The target was an arsenate reductase family protein, and the sequence used may be one domain of it.

Target sequence: MALDFYWYPKCGTCRKAKKWLEDHGKEINGIHIAEQPPSKEKLKELYEKSGLELKKFFNTSGQKYRELGLKDKLQSMSEDEQLELLASDGMLIKRPITTDGSKVTVGFKEDQFKTYWL
Starting nanobody sequence: QVQLQESGGGLVQTGGSLRLSCKASGRTSGIAAMAWSRQAPGKQREFVASILRRNGITYYSGSVKGRFTVSRDNAKETVYLQMNDLKPEDSAVYYCAAVVYDDDDDDDDAEVYWGRGTQVTVSS

Here is the predicted structure of the unmutated complex.
Amino acid sequence: MALDFYWYPKCGTCRKAKKWLEDHGKEINGIHIAEQPPSKEKLKELYEKSGLELKKFFNTSGQKYRELGLKDKLQSMSEDEQLELLASDGMLIKRPITTDGSKVTVGFKEDQFKTYWL
Amino acid sequence: QVQLQESGGGLVQTGGSLRLSCKASGRTSGIAAMAWSRQAPGKQREFVASILRRNGITYYSGSVKGRFTVSRDNAKETVYLQMNDLKPEDSAVYYCAAVVYDDDDDDDDAEVYWGRGTQVTVSS
């Protein structure tokens, strides 16, 4: 069963995660977040299924995040506004995002992937 | 920072039931999810079930769906796995995991803490 894998191919963390999944026999449907950014509706689905605070979906180390001053602004934005912002620019999205249509992980650590994707 | 202790494993016949418990202690406020995994001899560890802390949504592997139920008691910081209609293929060491997102935002990735595991053996 293939996993949907929202990634940026130039991101080292994403490449490590992709290799880890392939090394463990998982099929991946890669979705390039900059070229094919997920819709607001897809992001809402991923957010709700993740069980995480929405702020965890932001690439907080990214240049665009810093340029927009989002560290200081997110808490004053509604969830709808935050989802719209994430959908507007794939470079704002924390990656990789991995899902089987039910479970969702954000980011990559081997122990997290061992917990969810084996 | 988080310590996990599983209990409730044992020997049971095919078709029987067991209930596993996992008590979390230490710095539990950052736990985003609790999960059960299992590992049989000669096989890799596999996902069994999880429960999200924020909204209580549960997930199950296809091999246990309809037979196993994960639940939690937040007051006791305990998660349970009710295992019904057990089959020999369910025999494994069952591990509890706590998935923790810390507020350090360098990587913003989860840390996982594992219990020592509890043996479940299902005889034919």

No binding was measured in this work; the structures and the effects described are both outputs of computational prediction.

The I57L, A110P mutant paired a change in CDR2 with one in CDR3, and it was predicted to bind the target better than the starting design. Binder Ile57 had only grazed target Glu48; Leu57 touched Glu48 and Lys49, still lightly. At position 110, proline packed on target Gln112 just as alanine had. Elsewhere, binder Arg54 gained packing on target Leu52 and Glu53, while binder Val99 lost its packing on target Tyr116. Proline may have helped by stiffening the CDR3 loop, but the two changes were not separated. Both were carried forward, and this mutant became the running best.

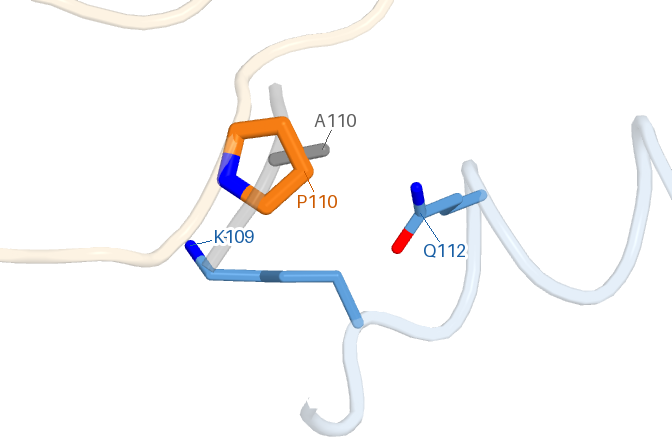
Close-up of A110P, with the old side chain in gray, the new one in orange, and target residues Lys109 and Gln112 in blue. The close-ups each come from a single predicted structure, whose polar contacts are dashed; the discussion ignores those that don't recur across predictions.

The next mutant carried R54L in CDR2 and D103E in CDR3. Following these changes, the binder was predicted to bind the target more weakly. Arg54 had packed on target Gly51, Leu52 and Glu53, and its side chain had hydrogen-bonded to the backbone of Leu52. Leu54 only brushed Gly51 and Leu52. Position 103 touched target Lys55 lightly both before and after, and binder Val99 regained its packing on Tyr116. The likeliest reason for the decline is that leucine is shorter than arginine and cannot hydrogen-bond through its side chain. The running best was kept.

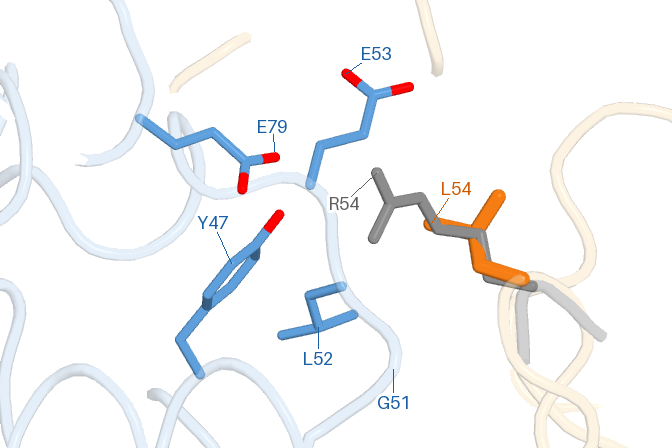
Close-up of R54L, with target residues Tyr47, Gly51, Leu52, Glu53 and Glu79 drawn.

N55G in CDR2 was combined with Y101W in CDR3. Carrying both, the binder was predicted to form an interaction with the target far weaker than that of the running best. The side chain of Asn55 had hydrogen-bonded to the backbone of target Glu48, whereas Gly55 made no lasting contact. Trp101 packed on target Leu52 and Lys56, as Tyr101 had. Binder Arg54 shifted its packing from Leu52 and Glu53 towards target Tyr47, and binder Gln44 lost its packing on target Leu118. Glycine has no side chain to replace the amide of asparagine, which may explain part of the loss; the share due to tryptophan is unknown. Neither change was kept.

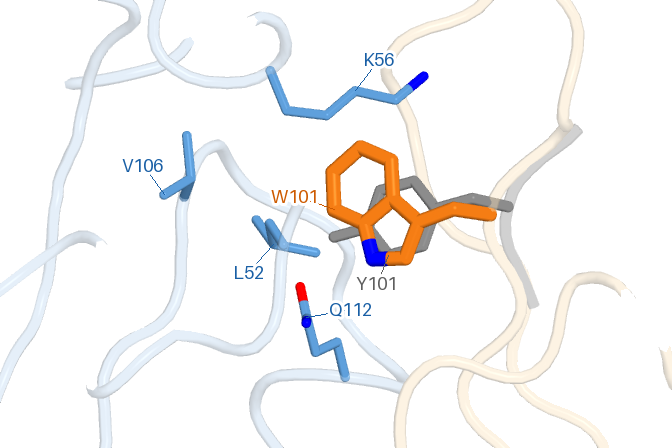
Close-up of Y101W, with target residues Leu52, Lys56, Val106 and Gln112 drawn.

N55H was then paired with D107Y in CDR3. With these changes, the predicted association with the target seemed to deteriorate greatly. The hydrogen bond from Asn55 to the Glu48 backbone was gone again, and His55 only grazed that residue. Tyr107 made slight contact with target Lys56, where Asp107 had made no stable contact. Binder Arg54 also lost its packing on Leu52 and Glu53. Histidine is polar, but its ring differs in size and shape from the asparagine amide and may not have suited this spot. The running best stood.

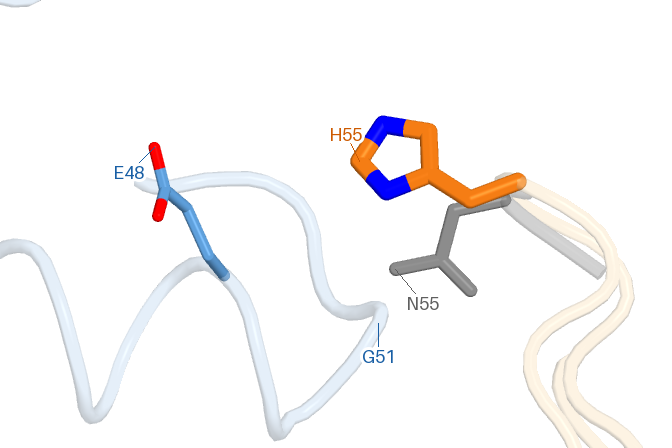
Close-up of N55H, with target residues Glu48 and Gly51 drawn.

The D109L, V112T mutant changed two CDR3 positions. Judged against the running best, it was predicted to confer greatly diminished binding to the target. Leu109 still packed on target Lys109, as Asp109 had. Thr112 kept the packing of Val112 on target Asp111, but in place of packing on Gln112 it formed a side-chain hydrogen bond to that residue's backbone. Binder Pro110 gained packing on Lys109, and binder Arg54 lost its packing on Leu52 and Glu53. Since the local contacts were largely maintained, a plausible cause is the removal of a negative charge beside a target lysine. The running best did not change.

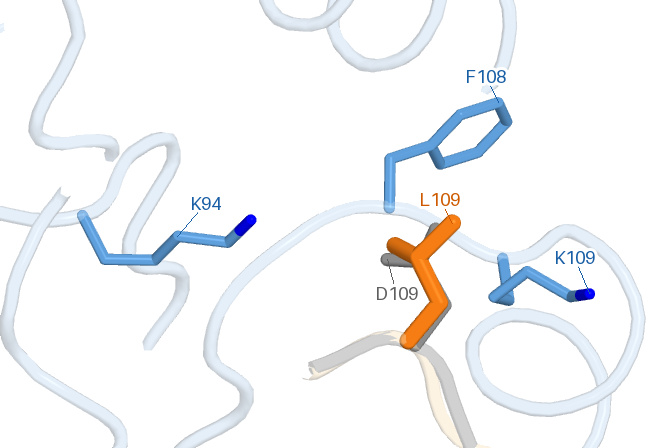
Close-up of D109L, with target residues Lys94, Phe108 and Lys109 drawn.

L52Q in CDR2 was tested together with E111D in CDR3. In this mutant, the binder's hold on the target was predicted to be stronger. Leu52 had lightly touched target Lys49, Ser50, Gly51 and Tyr116. Gln52 instead packed on Gly51 and placed a side-chain hydrogen bond on the backbone of Ser50. Asp111 preserved the salt bridge that Glu111 had made with target Lys109. Binder Val99 packed on Tyr116 once more, and the backbone of binder Asp106 hydrogen-bonded to target Thr60. A polar side chain probably suited the exposed backbone near Ser50 better than leucine did, although E111D may also have contributed. Both changes entered the running best.

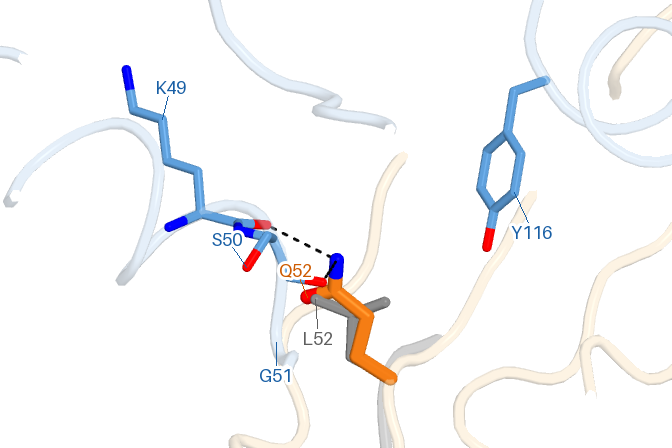
Close-up of L52Q, with target residues Lys49, Ser50, Gly51 and Tyr116 drawn.

The D109K, P110E mutant altered neighboring CDR3 residues, and it was predicted to bind the target far worse. Asp109 had formed a salt bridge with target Lys94 and packed on Lys109, and Pro110 had packed on Gln112. Neither Lys109 nor Glu110 of the mutant binder kept a stable contact with the target. The backbone hydrogen bond from binder Asp106 to Thr60 and the salt bridge from binder Asp111 to target Lys109 were also lost. Placing a positive charge where the target presents lysines would be expected to cause repulsion. The running best was retained.

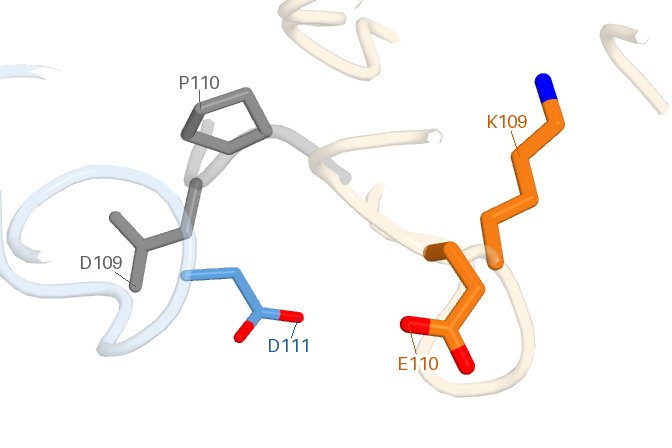
Close-up of D109K and P110E, with the old binder laid onto the new pose and target residue Asp111 drawn.

V99M and D106W, both in CDR3, came next. Following these changes, the binder was predicted to bind the target about as strongly as before. Met99 packed on target Thr115 as well as Tyr116, the sole partner of Val99. Asp106 had made a backbone hydrogen bond to Thr60 and a salt bridge with Lys71; Trp106 packed on Thr60, Tyr65 and Lys71 instead. Binder Asp109 gained a side-chain hydrogen bond to the backbone of target Phe108, while binder Asp108 lost its salt bridge with Lys56. Broader packing may have offset the lost charge pairing. With no predicted gain, the changes were not carried forward.

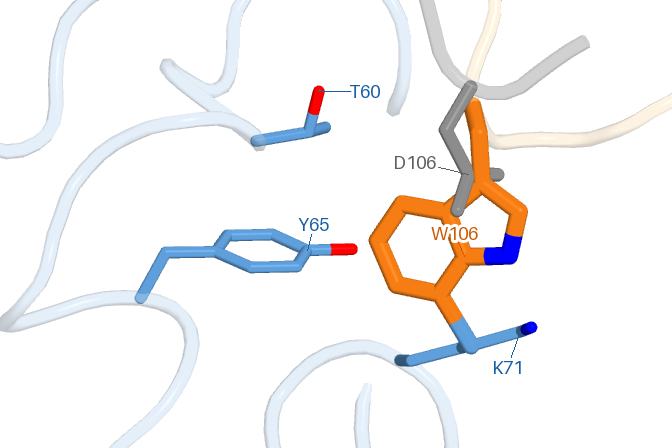
Close-up of D106W, with target residues Thr60, Tyr65 and Lys71 drawn.

P110I was combined with V112I at the end of CDR3. Carrying both, the binder was predicted to form an interaction with the target far weaker than that of the running best. Pro110 had packed on target Gln112, and Val112 on Asp111 and Gln112. The model did not settle on a reliable placement for the mutant, so its new contacts could not be read. Isoleucine is bulkier than valine and lacks the rigidity of proline, and either difference could have mattered. The running best remained in place.

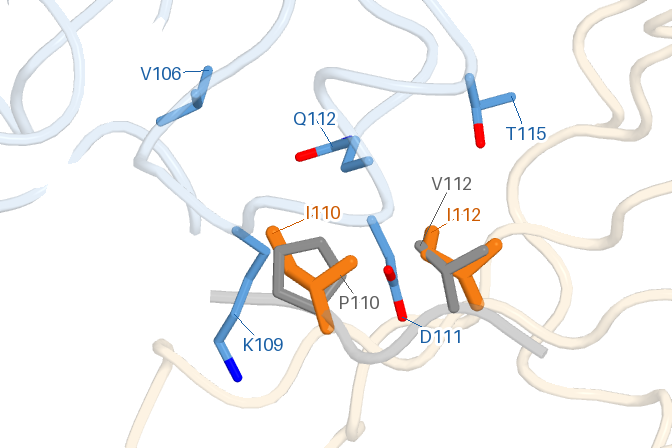
Close-up of V112I and P110I, with target residues Val106, Lys109, Asp111, Gln112 and Thr115 drawn.

The D108Y, P110S mutant also lay in CDR3. With these changes, the predicted association with the target seemed to deteriorate greatly. Asp108 had packed on target Lys56 and formed a salt bridge with it. Tyr108 packed on Lys55, Lys56 and Thr60, but without a charge to pair with lysine. Ser110 only skimmed Lys109 and Gln112, in contrast to the packing of Pro110 on Gln112. Binder Tyr101 gained a hydrogen bond to Gln112, Gln52 exchanged packing on Gly51 for a side-chain hydrogen bond to its backbone, and Asp111 lost its salt bridge with Lys109. The wider contact of tyrosine evidently did not compensate for the combined losses. Both changes were dropped.

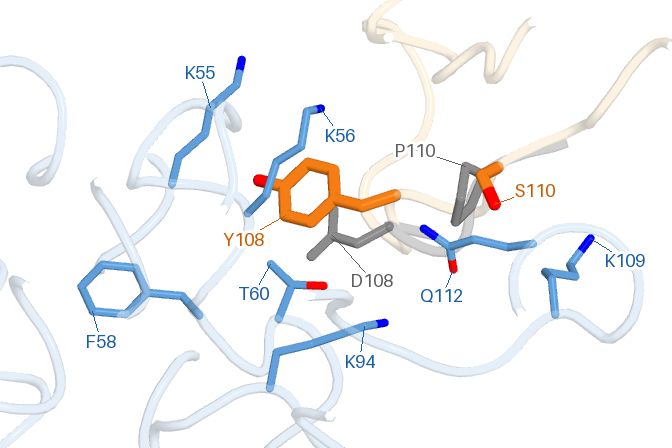
Close-up of D108Y and P110S, with target residues Lys55, Lys56, Phe58, Thr60, Lys94, Lys109 and Gln112 drawn.

A32L in CDR1 was paired with V112F in CDR3. Judged against the running best, the pair was predicted to confer greatly diminished binding to the target. Ala32 had made only slight contact with target Leu52, while Val112 had packed on Asp111 and Gln112. No dependable arrangement emerged for this mutant, so the contacts of Leu32 and Phe112 remain unknown. Both new side chains are larger than the old ones, and crowding is a possible cause. The running best was unaltered.

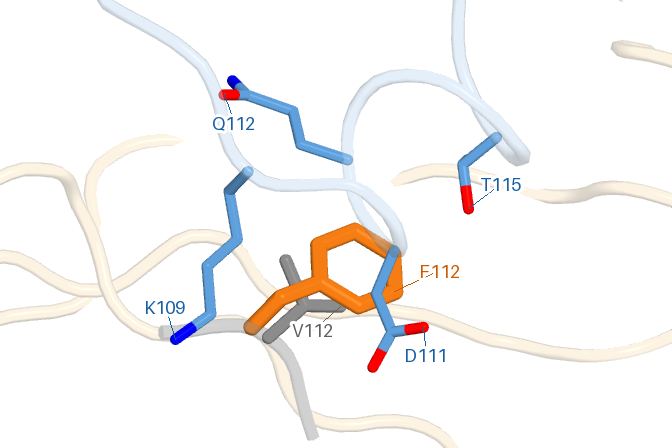
Close-up of V112F, with target residues Lys109, Asp111, Gln112 and Thr115 drawn.

Two CDR2 changes, Q52N and Y59F, were then made together. In this mutant, the binder's hold on the target was predicted to be stronger. Asn52 kept the packing on Gly51 and the side-chain hydrogen bond to the Ser50 backbone, and added one to the backbone of Lys49. Phe59 retained the packing of Tyr59 on target Ser102 and Lys103 but, lacking a hydroxyl, lost its hydrogen bonds to the backbones of Lys49 and Ser102. Binder Asp106 also lost its salt bridge with Lys71. The contacts thus pointed both ways and do not by themselves explain the gain. Both changes joined the running best.

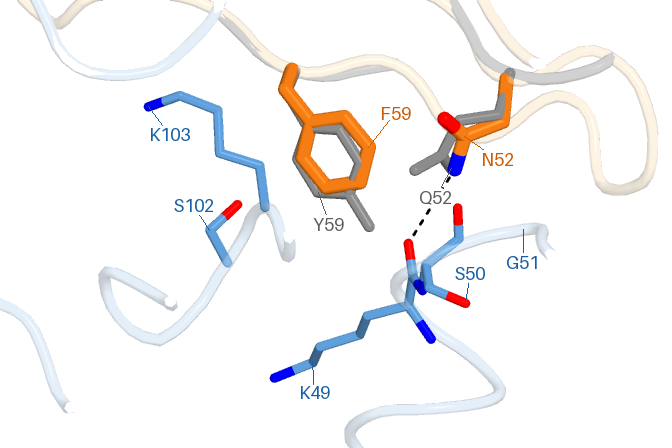
Close-up of Y59F and Q52N, with target residues Lys49, Ser50, Gly51, Ser102 and Lys103 drawn.

V99Y and V112Y placed two tyrosines in CDR3, and the mutant was predicted to bind the target far worse. Tyr99 packed on target Gln112 as well as Tyr116, which Val99 had already contacted. Tyr112 kept the packing on Asp111 and Gln112 and added a hydrogen bond to Thr115, and binder Phe47 gained packing on Thr115. Against this, binder Pro110 lost its packing on Gln112, and binder Asp111 its salt bridge with Lys109. The bulk of the tyrosines may have displaced these neighbors. The running best was left as it was.

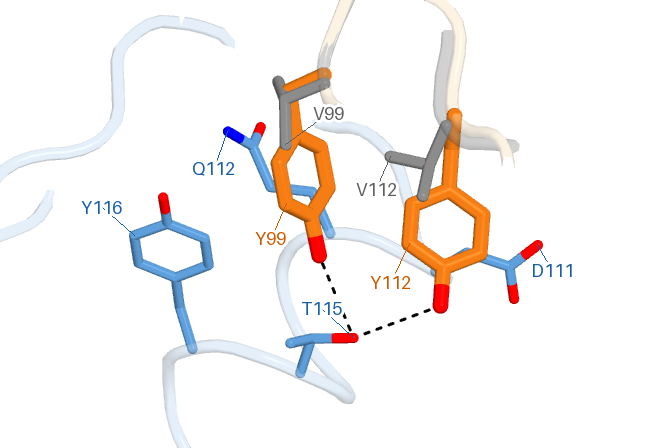
Close-up of V112Y and V99Y, with target residues Asp111, Gln112, Thr115 and Tyr116 drawn.

N52R and R54F were introduced together in CDR2. Following these changes, the binder was predicted to bind the target far more weakly. Asn52 had hydrogen-bonded through its side chain to the backbones of Lys49 and Ser50 and packed on Gly51. Arg54 had packed on Gly51, Leu52 and Glu53 and hydrogen-bonded to the Leu52 backbone. The mutant's position on the target could not be predicted with confidence, which left no new contacts to compare. Phenylalanine cannot supply the polar contact made by Arg54, and Arg52 is much larger than asparagine. The running best was kept.

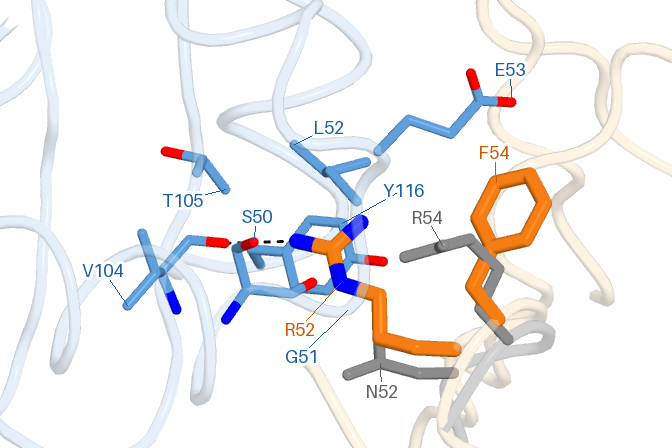
Close-up of N52R and R54F, with target residues Ser50, Gly51, Leu52, Glu53, Val104, Thr105 and Tyr116 drawn.

N52H was tested with L57I, which restored the original residue at position 57. Carrying both, the binder was predicted to form an interaction with the target far weaker than that of the running best. His52 kept the hydrogen bond to the Ser50 backbone and the packing on Gly51, and added packing on Tyr116, but lost the hydrogen bond to the Lys49 backbone. Ile57 touched Glu48 and Lys49 as lightly as Leu57 had. Binder Arg54 gained a hydrogen bond to target Tyr47 and packing on it. The bulkier histidine ring may have fitted less well than asparagine, though these modest shifts do not account for so large a decline. Neither change was adopted.

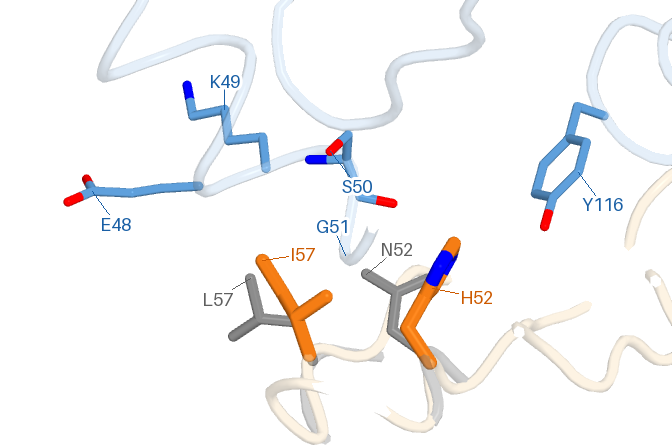
Close-up of N52H and L57I, with target residues Glu48, Lys49, Ser50, Gly51 and Tyr116 drawn.

The best design overall was therefore the Q52N, Y59F mutant, which also carried I57L, A110P and E111D. It was predicted to bind far better than the starting design.

Final nanobody sequence: QVQLQESGGGLVQTGGSLRLSCKASGRTSGIAAMAWSRQAPGKQREFVASINRRNGLTFYSGSVKGRFTVSRDNAKETVYLQMNDLKPEDSAVYYCAAVVYDDDDDDDDPDVYWGRGTQVTVSS

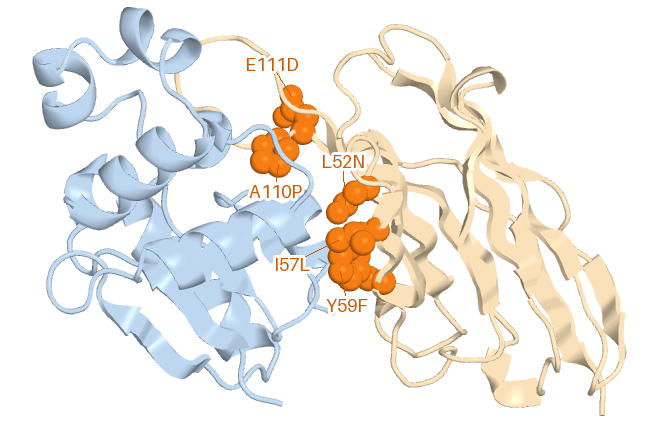
The whole final complex, with the target in pale blue, the binder in pale orange, and the side chains that differ from the start shown as orange spheres.

Every mutant carried two changes, so the lessons for single positions remain tentative. In CDR2, the predictions favored small or medium polar side chains that reach the target backbone between Lys49 and Leu52. Asparagine at position 52 was preferred over glutamine, and glutamine over leucine, each time alongside another change; arginine and histidine appeared only in weaker mutants. Asn55 and Arg54 were best left alone, since every replacement tried there accompanied a predicted loss. Phenylalanine was accepted at position 59, where packing on Ser102 and Lys103 persisted without the hydroxyl.

In CDR3, the predictions favored acidic residues facing the target's lysines: Asp108 near Lys56, Asp109 near Lys94 and Lys109, and Asp111 near Lys109. Leucine or lysine at position 109 and tyrosine at position 108 all came with large predicted losses. The Asp108 salt bridge was not strictly required, however, as it was absent from the V99M, D106W mutant, which held its predicted strength. Position 106 was more tolerant, with tryptophan accepted there in that same mutant.

Next to the acidic residues, proline at position 110 and a compact valine at position 112 served best against Asp111 and Gln112. Glutamate, isoleucine and serine at 110, and threonine, isoleucine, phenylalanine and tyrosine at 112, all occurred in much weaker mutants. Gln44, Phe47 and Trp114 of the framework also contacted the target but were never varied, so keeping them is a precaution rather than a tested result. Overall, the predictions advise against positive charge opposite the lysines, extra bulk at position 112, and the loss of polar side chains along the Glu48 to Leu52 backbone.